The binder, an antibody Fv, covers a patch of loops and strands on an OmpR/PhoB-type domain-containing protein from Actinomycetota. All structures and outcomes here are computed, and none has been checked by experiment.

Target: MIVGEHKKMSSTTSGLSPQEHAVYSVLETHKGRVVSRYNLVREAQLTELSDRRCDALISAIRGHLGSDRIVTVRRRGWMLTD

Starting design: VH: EVQLVQSGPELKKPGASVKVSCKASGYTFTEYLLNWVRQAPGQGLEWMGWIIVILGEPTYADDFKGRFVFSLDTSVSTAYLQISSLKAEDTAVYYCERGMKFDNWGQGTLVTVSS VL: DIQVTQSPSSLSASVGDRVTITCITSTDVSKHLNWYQQKPGKVPKLLISGATTLQPGVPSRFSGSGSGTDFTLTISSLQPEDVATYYCLQQRGRKLTFGQGTKVEIK

Structure prediction before any mutation:
């Protein structure tokens, strides 16, 4: 870890892969609103992504942001609350 | 059109309880979280917390943990704020609001607490 | 836990004056800060989202700037209809915080 960098980064997009950043950006655009898997993948321009890959991206973003920042709404999608 | 219609003003004594309603229309109720915001007379806006409607999961600001309870009846697209053990300092207008832009407000509900 | 300090608490200016209102946050909130106008007896109206994005229907004399911890709302030429209380709102994390408000009046 970089000594001068705090673990809790405010922006939190630092360190995300390009695909993770694309997914995060869609959630941020719709913050406080449930985003379906279909709309998430389409708006992130990742339409060839498998459901399993999409879930992995969400899990990775959740690891960067903290477990409570992204709400999973079973069978409906996800919501970023920040 | 999106509307949040709140219940009418309340006059209460200290120690009583009140339940403010916020009926939503013009959108899918479960699609957004709802905020509750307080504004005491002549004072600023104060975020009380939100409820994630699809989950029925409230989050409260630190100053509003305890006597303040958010709840829902999704069958009638209505959110509720219940305040127990009312104090004079609870006198305020209480707003519900949809989402994180804070651009869709209820009209507000004045709760007056006096002896 | 994020504190927001809004200044000044009130101001009085002449029609046509440039008015500046500031919000300073206790931690970096990136661009997650909005500005609102509230007239007496009315609900707040969104003016600026994401620190800098002017909302549709809001006059171009309103502008927002800043990122991180220091944010400014500017009214380039104050008009009589701009008499109101202005608030910023930070939206970083699970807690939201309004600034204390700035009451703007005409001399």

Residues are numbered sequentially along each chain, without an antibody numbering scheme. At the start, heavy-chain CDR-H1 lies along target G32, R33 and V34, CDR-H2 rests on target V71, V73 and T81, and light-chain CDR-L3 reaches target D68 and D82. Each trial mutates the best design so far, and its mutations are kept only if it improves on that design.

What happens with heavy-chain T30->W and L33->I, both in CDR-H1? The result is a predicted gain, and both are kept. Threonine only grazes target V34 and R76, whereas tryptophan's broad ring lies against both and reaches V73. Isoleucine retains leucine's packing and backbone hydrogen bond with target G32. The added ring surface is the likelier cause, though neither mutation is tested alone.

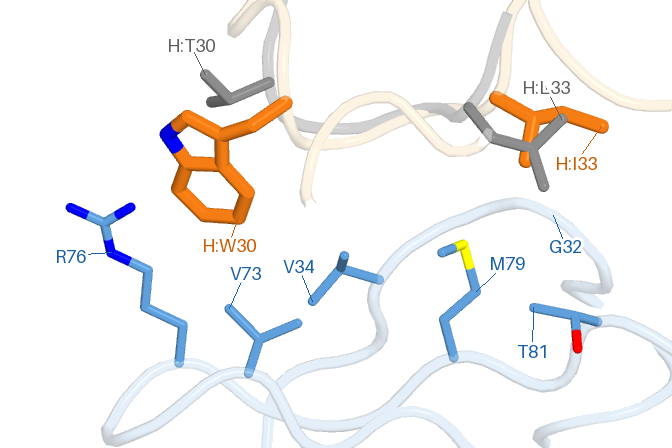
Heavy-chain T30->W and L33->I near target G32, V34, V73 and R76, with old side chains gray, new ones orange and target residues blue. Each close-up shows one of several predicted models, with close polar atoms joined by dashes; the discussion ignores those that don't recur across predictions.

How do heavy-chain E31->Q and, in CDR-H3, M100->Q fare? They bring a large predicted loss. E31 forms a salt bridge with target R33, which neutral glutamine cannot, and M100 packs against target K31. The variant has no reliable pose, so lost charge and lost nonpolar packing are only plausible explanations.

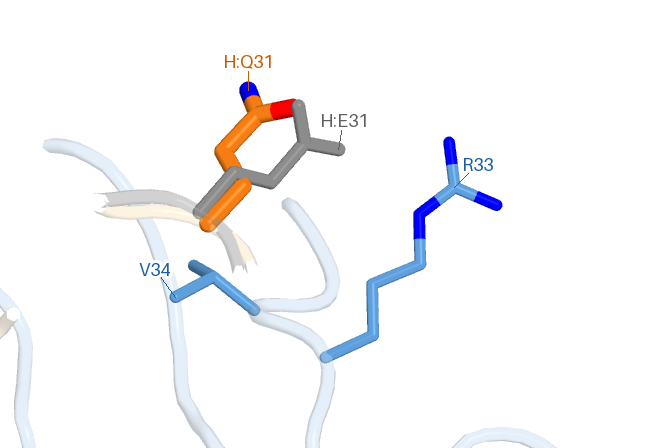
Heavy-chain E31->Q beside target R33 and V34, with the variant laid onto the earlier pose.

What about heavy-chain W30->E with L55->I in CDR-H2? This is a predicted loss. Glutamate merely brushes target V34, giving up tryptophan's three-residue patch, and isoleucine scarcely reaches target V71, where leucine packs. Both changes thin the nonpolar contact, which probably accounts for the result.

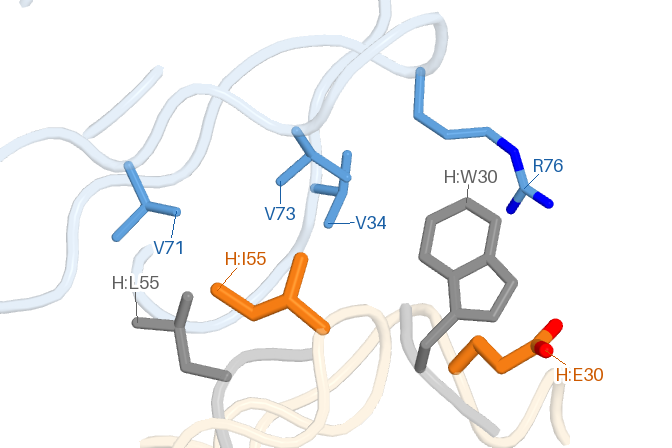
Heavy-chain W30->E and L55->I with target V34, V71, V73 and R76.

Where do heavy-chain W30->F and light-chain G93->Y, in CDR-L3, lead? They lead to a predicted loss, with no dependable pose. Phenylalanine offers target V34, V73 and R76 a smaller ring, while tyrosine adds bulk where glycine's backbone hydrogen-bonds to target K31. Either could be responsible.

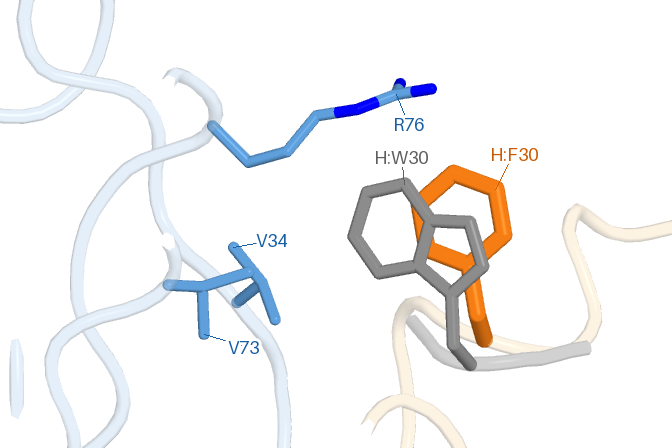
Heavy-chain W30->F with target V34, V73 and R76.

What follows from heavy-chain E31->S and I33->L? A predicted loss follows. Serine preserves the backbone hydrogen bond to target V34, but loses the salt bridge and packing with target R33. Leucine meets target G32 just as isoleucine does, so suspicion falls on the missing glutamate.

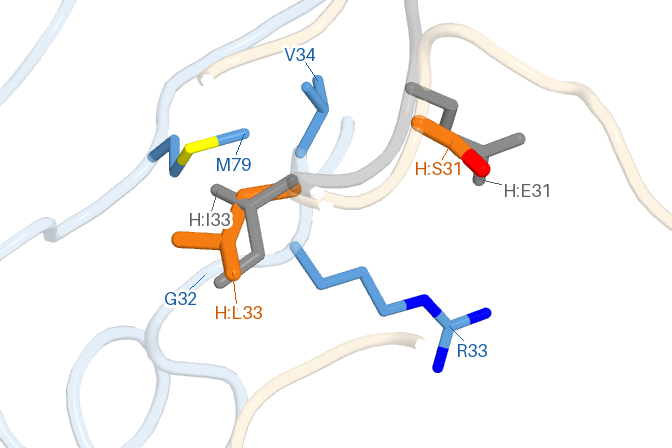
Heavy-chain E31->S and I33->L beside target G32, R33 and V34.

How does the design respond to light-chain G93->N and K95->R in CDR-L3? It shows a predicted gain, and both carry forward. In place of glycine's bond to target K31, asparagine hydrogen-bonds to target R69 and, through its backbone, to D82. Position 95 makes no lasting contact either way. The pose also shifts: heavy-chain M100 gains packing on target G32 and T81, while light-chain H32 leaves target E28 and heavy-chain I52 leaves T81. The benefit may therefore reflect the whole rearrangement.

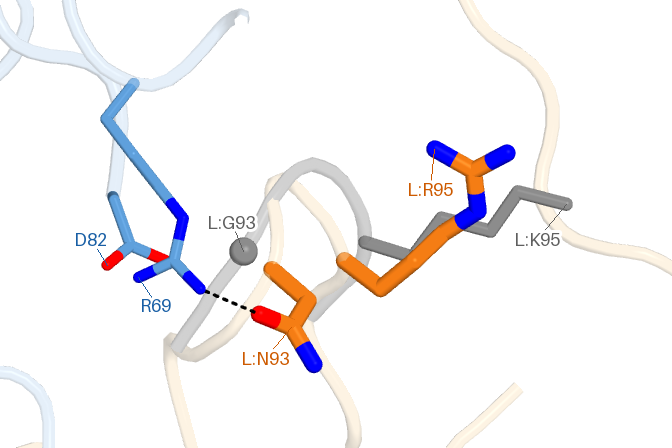
Light-chain G93->N and K95->R with target R69 and D82, the old binder laid onto the new pose.

What do heavy-chain W30->Y and Y32->K do? They cause a large predicted loss and leave the pose uncertain. W30 covers target V34 and R76, and Y32 both packs against and hydrogen-bonds to target R33. Lysine would put a positive charge beside that arginine, a likely penalty, though the smaller ring at 30 may contribute.

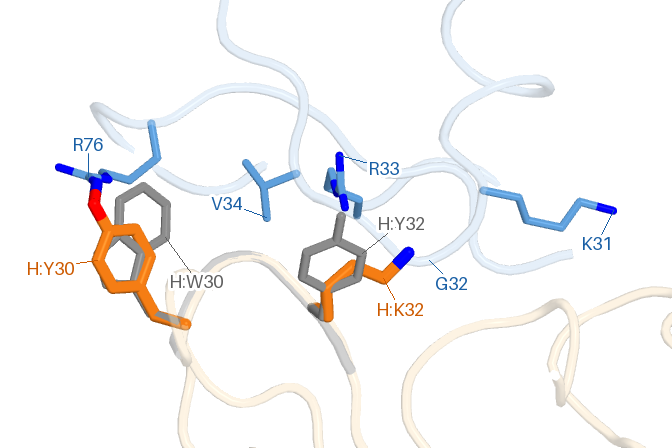
Heavy-chain W30->Y and Y32->K with target R33, V34 and R76.

What if heavy-chain E31->S comes with light-chain R92->K? The pair gives a predicted loss. Serine again gives up target R33. R92 packs on target S11 and forms a salt bridge with D82, despite sitting near the positive R69, while lysine hardly reaches D82. Two salt bridges vanish together, and both may matter.

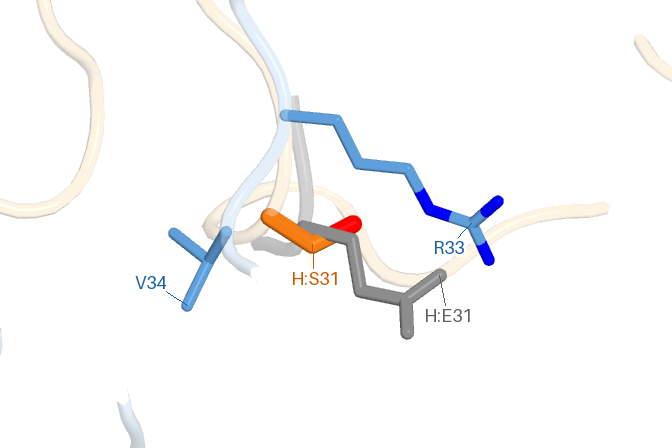
Heavy-chain E31->S beside target R33 and V34.

How do light-chain N93->L and R94->I turn out? The predicted loss is large. N93 hydrogen-bonds to target R69, and R94 to target T81 and the backbone of D68. Nonpolar side chains cannot make these bonds. The pose shifts, I94 holds target D82 by a backbone bond, and heavy-chain W50 and M100 lose their packing on T81. This edge of the site seems to need polar partners.

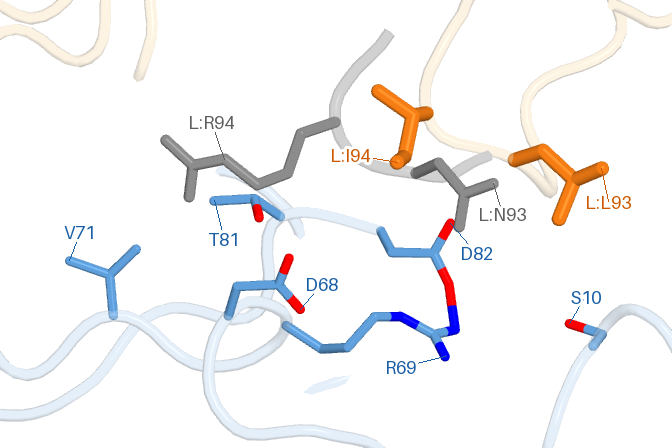
Light-chain N93->L and R94->I with target D68, R69, T81 and D82.

What comes of heavy-chain G99->R, in CDR-H3, and light-chain R94->T? Another large predicted loss results, without a trustworthy pose. Glycine just skims target G32, where arginine may not fit, and threonine is probably too short to span target D68 and T81 as R94 does.

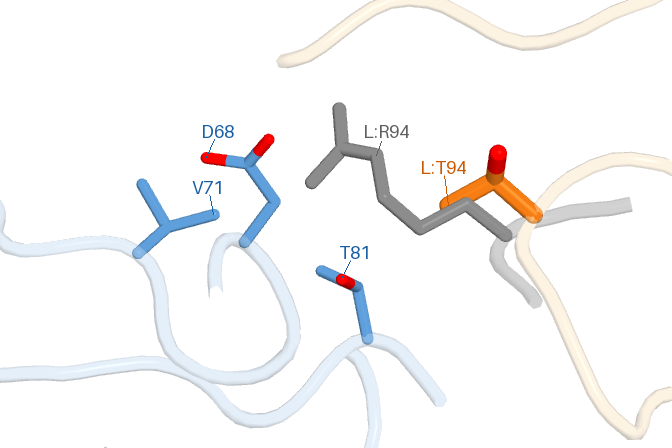
Light-chain R94->T near target D68 and T81, with the variant laid onto the earlier pose.

What is the effect of heavy-chain I52->Y, in CDR-H2, and light-chain Q91->E? It is a predicted loss. Tyrosine extends isoleucine's packing on target M79 to V71 and T81 and hydrogen-bonds to T81. Glutamate turns a glancing contact with target K31 into a salt bridge, and light-chain R94 gains another with target D68. However, light-chain N93 loses its hydrogen bond to target R69, and R94 its bond to T81. The new contacts may not repay those they displace.

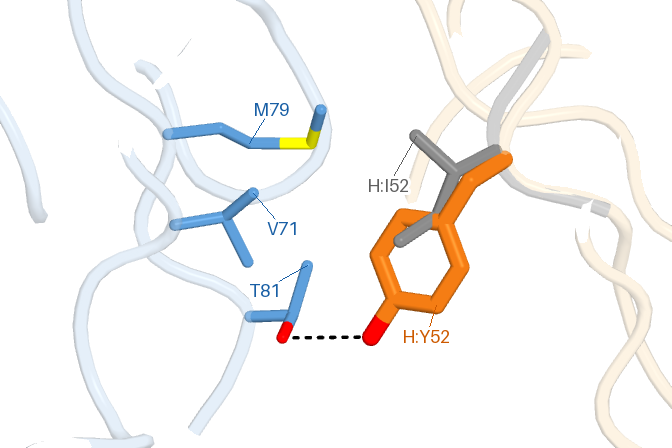
Heavy-chain I52->Y with target V71, M79 and T81.

What about heavy-chain I33->L with light-chain H32->K in CDR-L1? These make a predicted gain and are kept. Leucine matches isoleucine's contacts with target G32 and M79. Histidine hydrogen-bonds to target K31, whereas lysine packs against the acidic D82 and bonds to its backbone. Light-chain R92 also no longer sits close to target R69. The contacts point to lysine, although it is not tested separately.

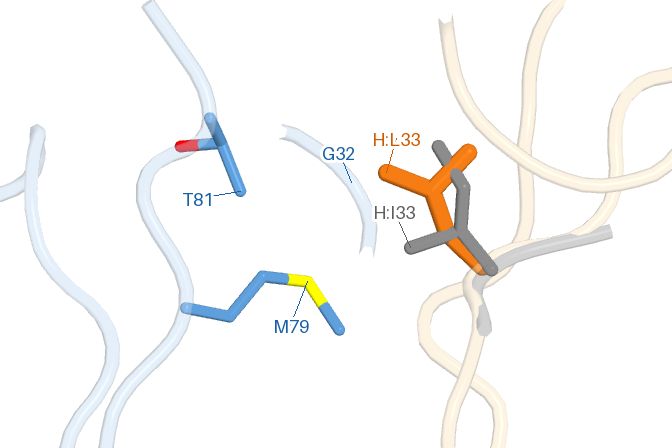
Heavy-chain I33->L with target G32, M79 and T81.

How do heavy-chain L55->Y and light-chain R94->D compare? They produce a large predicted loss, and no pose is convincing. L55 by now has little contact with target V71, while R94 lies across target D68, R69 and T81. Aspartate would shorten that reach and bring negative charge near D68, though tyrosine's bulk could also hurt.

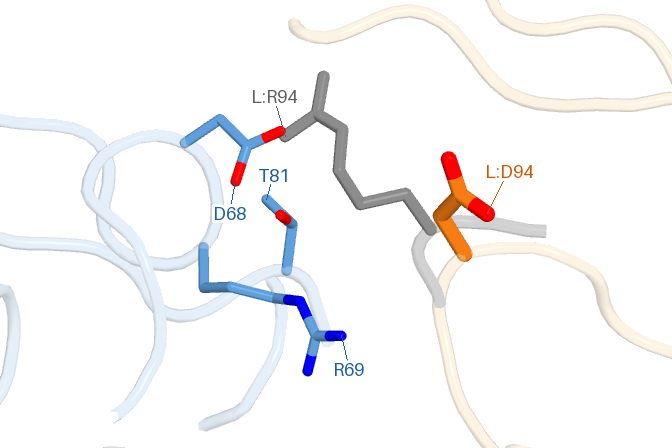
Light-chain R94->D with target D68, R69 and T81.

What happens with light-chain R92->Q and R94->Q? The prediction is essentially unchanged, so the arginines stay. Position 92 gives up only a faint contact with target D82. Q94 keeps the hydrogen bonds to target T81 and the D68 backbone and adds one to R69, while light-chain K32 loses its bond to D82. Reach and hydrogen bonding thus appear to matter more at 94 than positive charge.

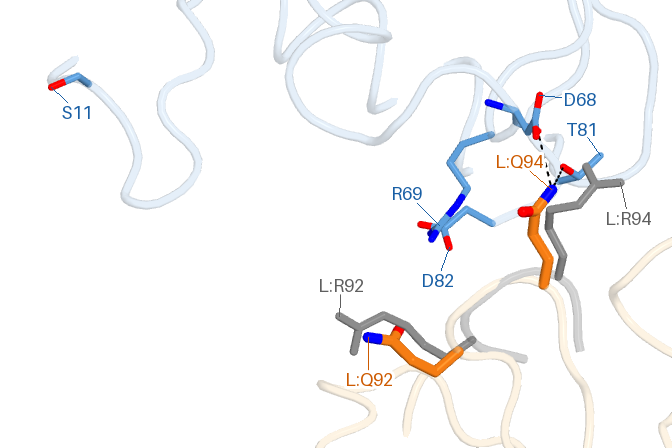
Light-chain R92->Q and R94->Q with target D68, R69, T81 and D82.

What do heavy-chain E31->V and L33->Q bring? A large loss is predicted, with the pose unresolved. Valine cannot form a salt bridge with target R33, and glutamine puts a polar group where leucine packs on target G32 and M79. Both plausibly contribute.

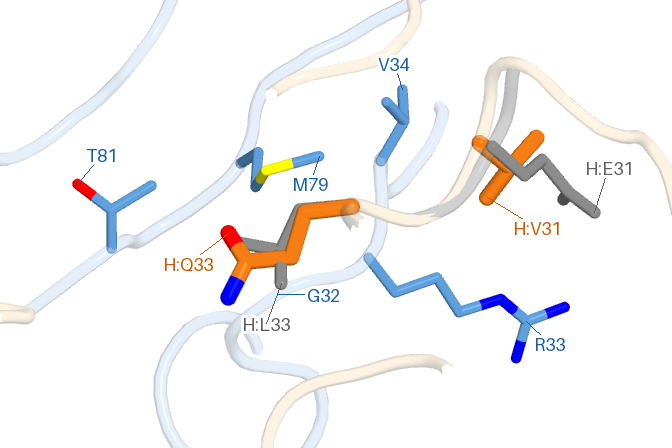
Heavy-chain E31->V and L33->Q near target G32, R33, V34 and M79, with the variant laid onto the earlier pose.

The best design overall carries heavy-chain T30->W and light-chain H32->K, G93->N and K95->R, with heavy-chain position 33 back at leucine. It is a large predicted gain over the start, and its interface is modelled with moderate confidence.

Final design: VH: EVQLVQSGPELKKPGASVKVSCKASGYTFWEYLLNWVRQAPGQGLEWMGWIIVILGEPTYADDFKGRFVFSLDTSVSTAYLQISSLKAEDTAVYYCERGMKFDNWGQGTLVTVSS VL: DIQVTQSPSSLSASVGDRVTITCITSTDVSKKLNWYQQKPGKVPKLLISGATTLQPGVPSRFSGSGSGTDFTLTISSLQPEDVATYYCLQQRNRRLTFGQGTKVEIK

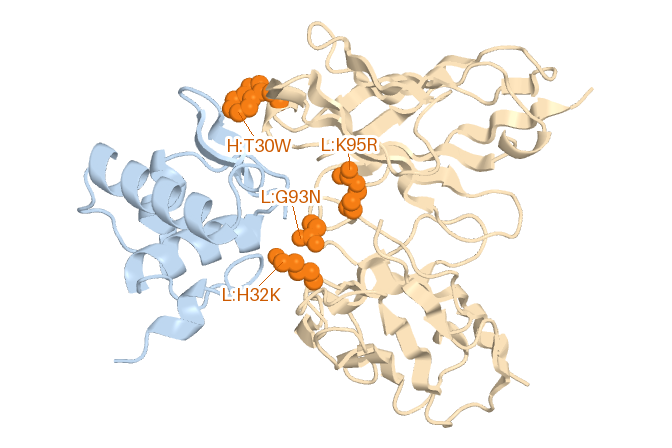
The final complex, with the target pale blue, the binder pale orange and side chains that differ from the start as orange spheres.

On the heavy chain, the predictions favor tryptophan at 30 over target V34 and R76, glutamate at 31 and tyrosine at 32 against target R33, and leucine or isoleucine at 33 on target G32 and M79. Heavy-chain W50, I54 and M100 supply further nonpolar packing. On the light chain, they favor polar partners for target D68, R69, T81 and D82: lysine at 32, asparagine at 93, and arginine or glutamine at 94. Since mutations come in pairs, each preference is an inference. The predictions argue against shrinking heavy-chain W30, removing the charge of heavy-chain E31, placing positive charge beside target R33, putting short, acidic or nonpolar residues at light-chain 94, and adding contacts at the cost of existing hydrogen bonds.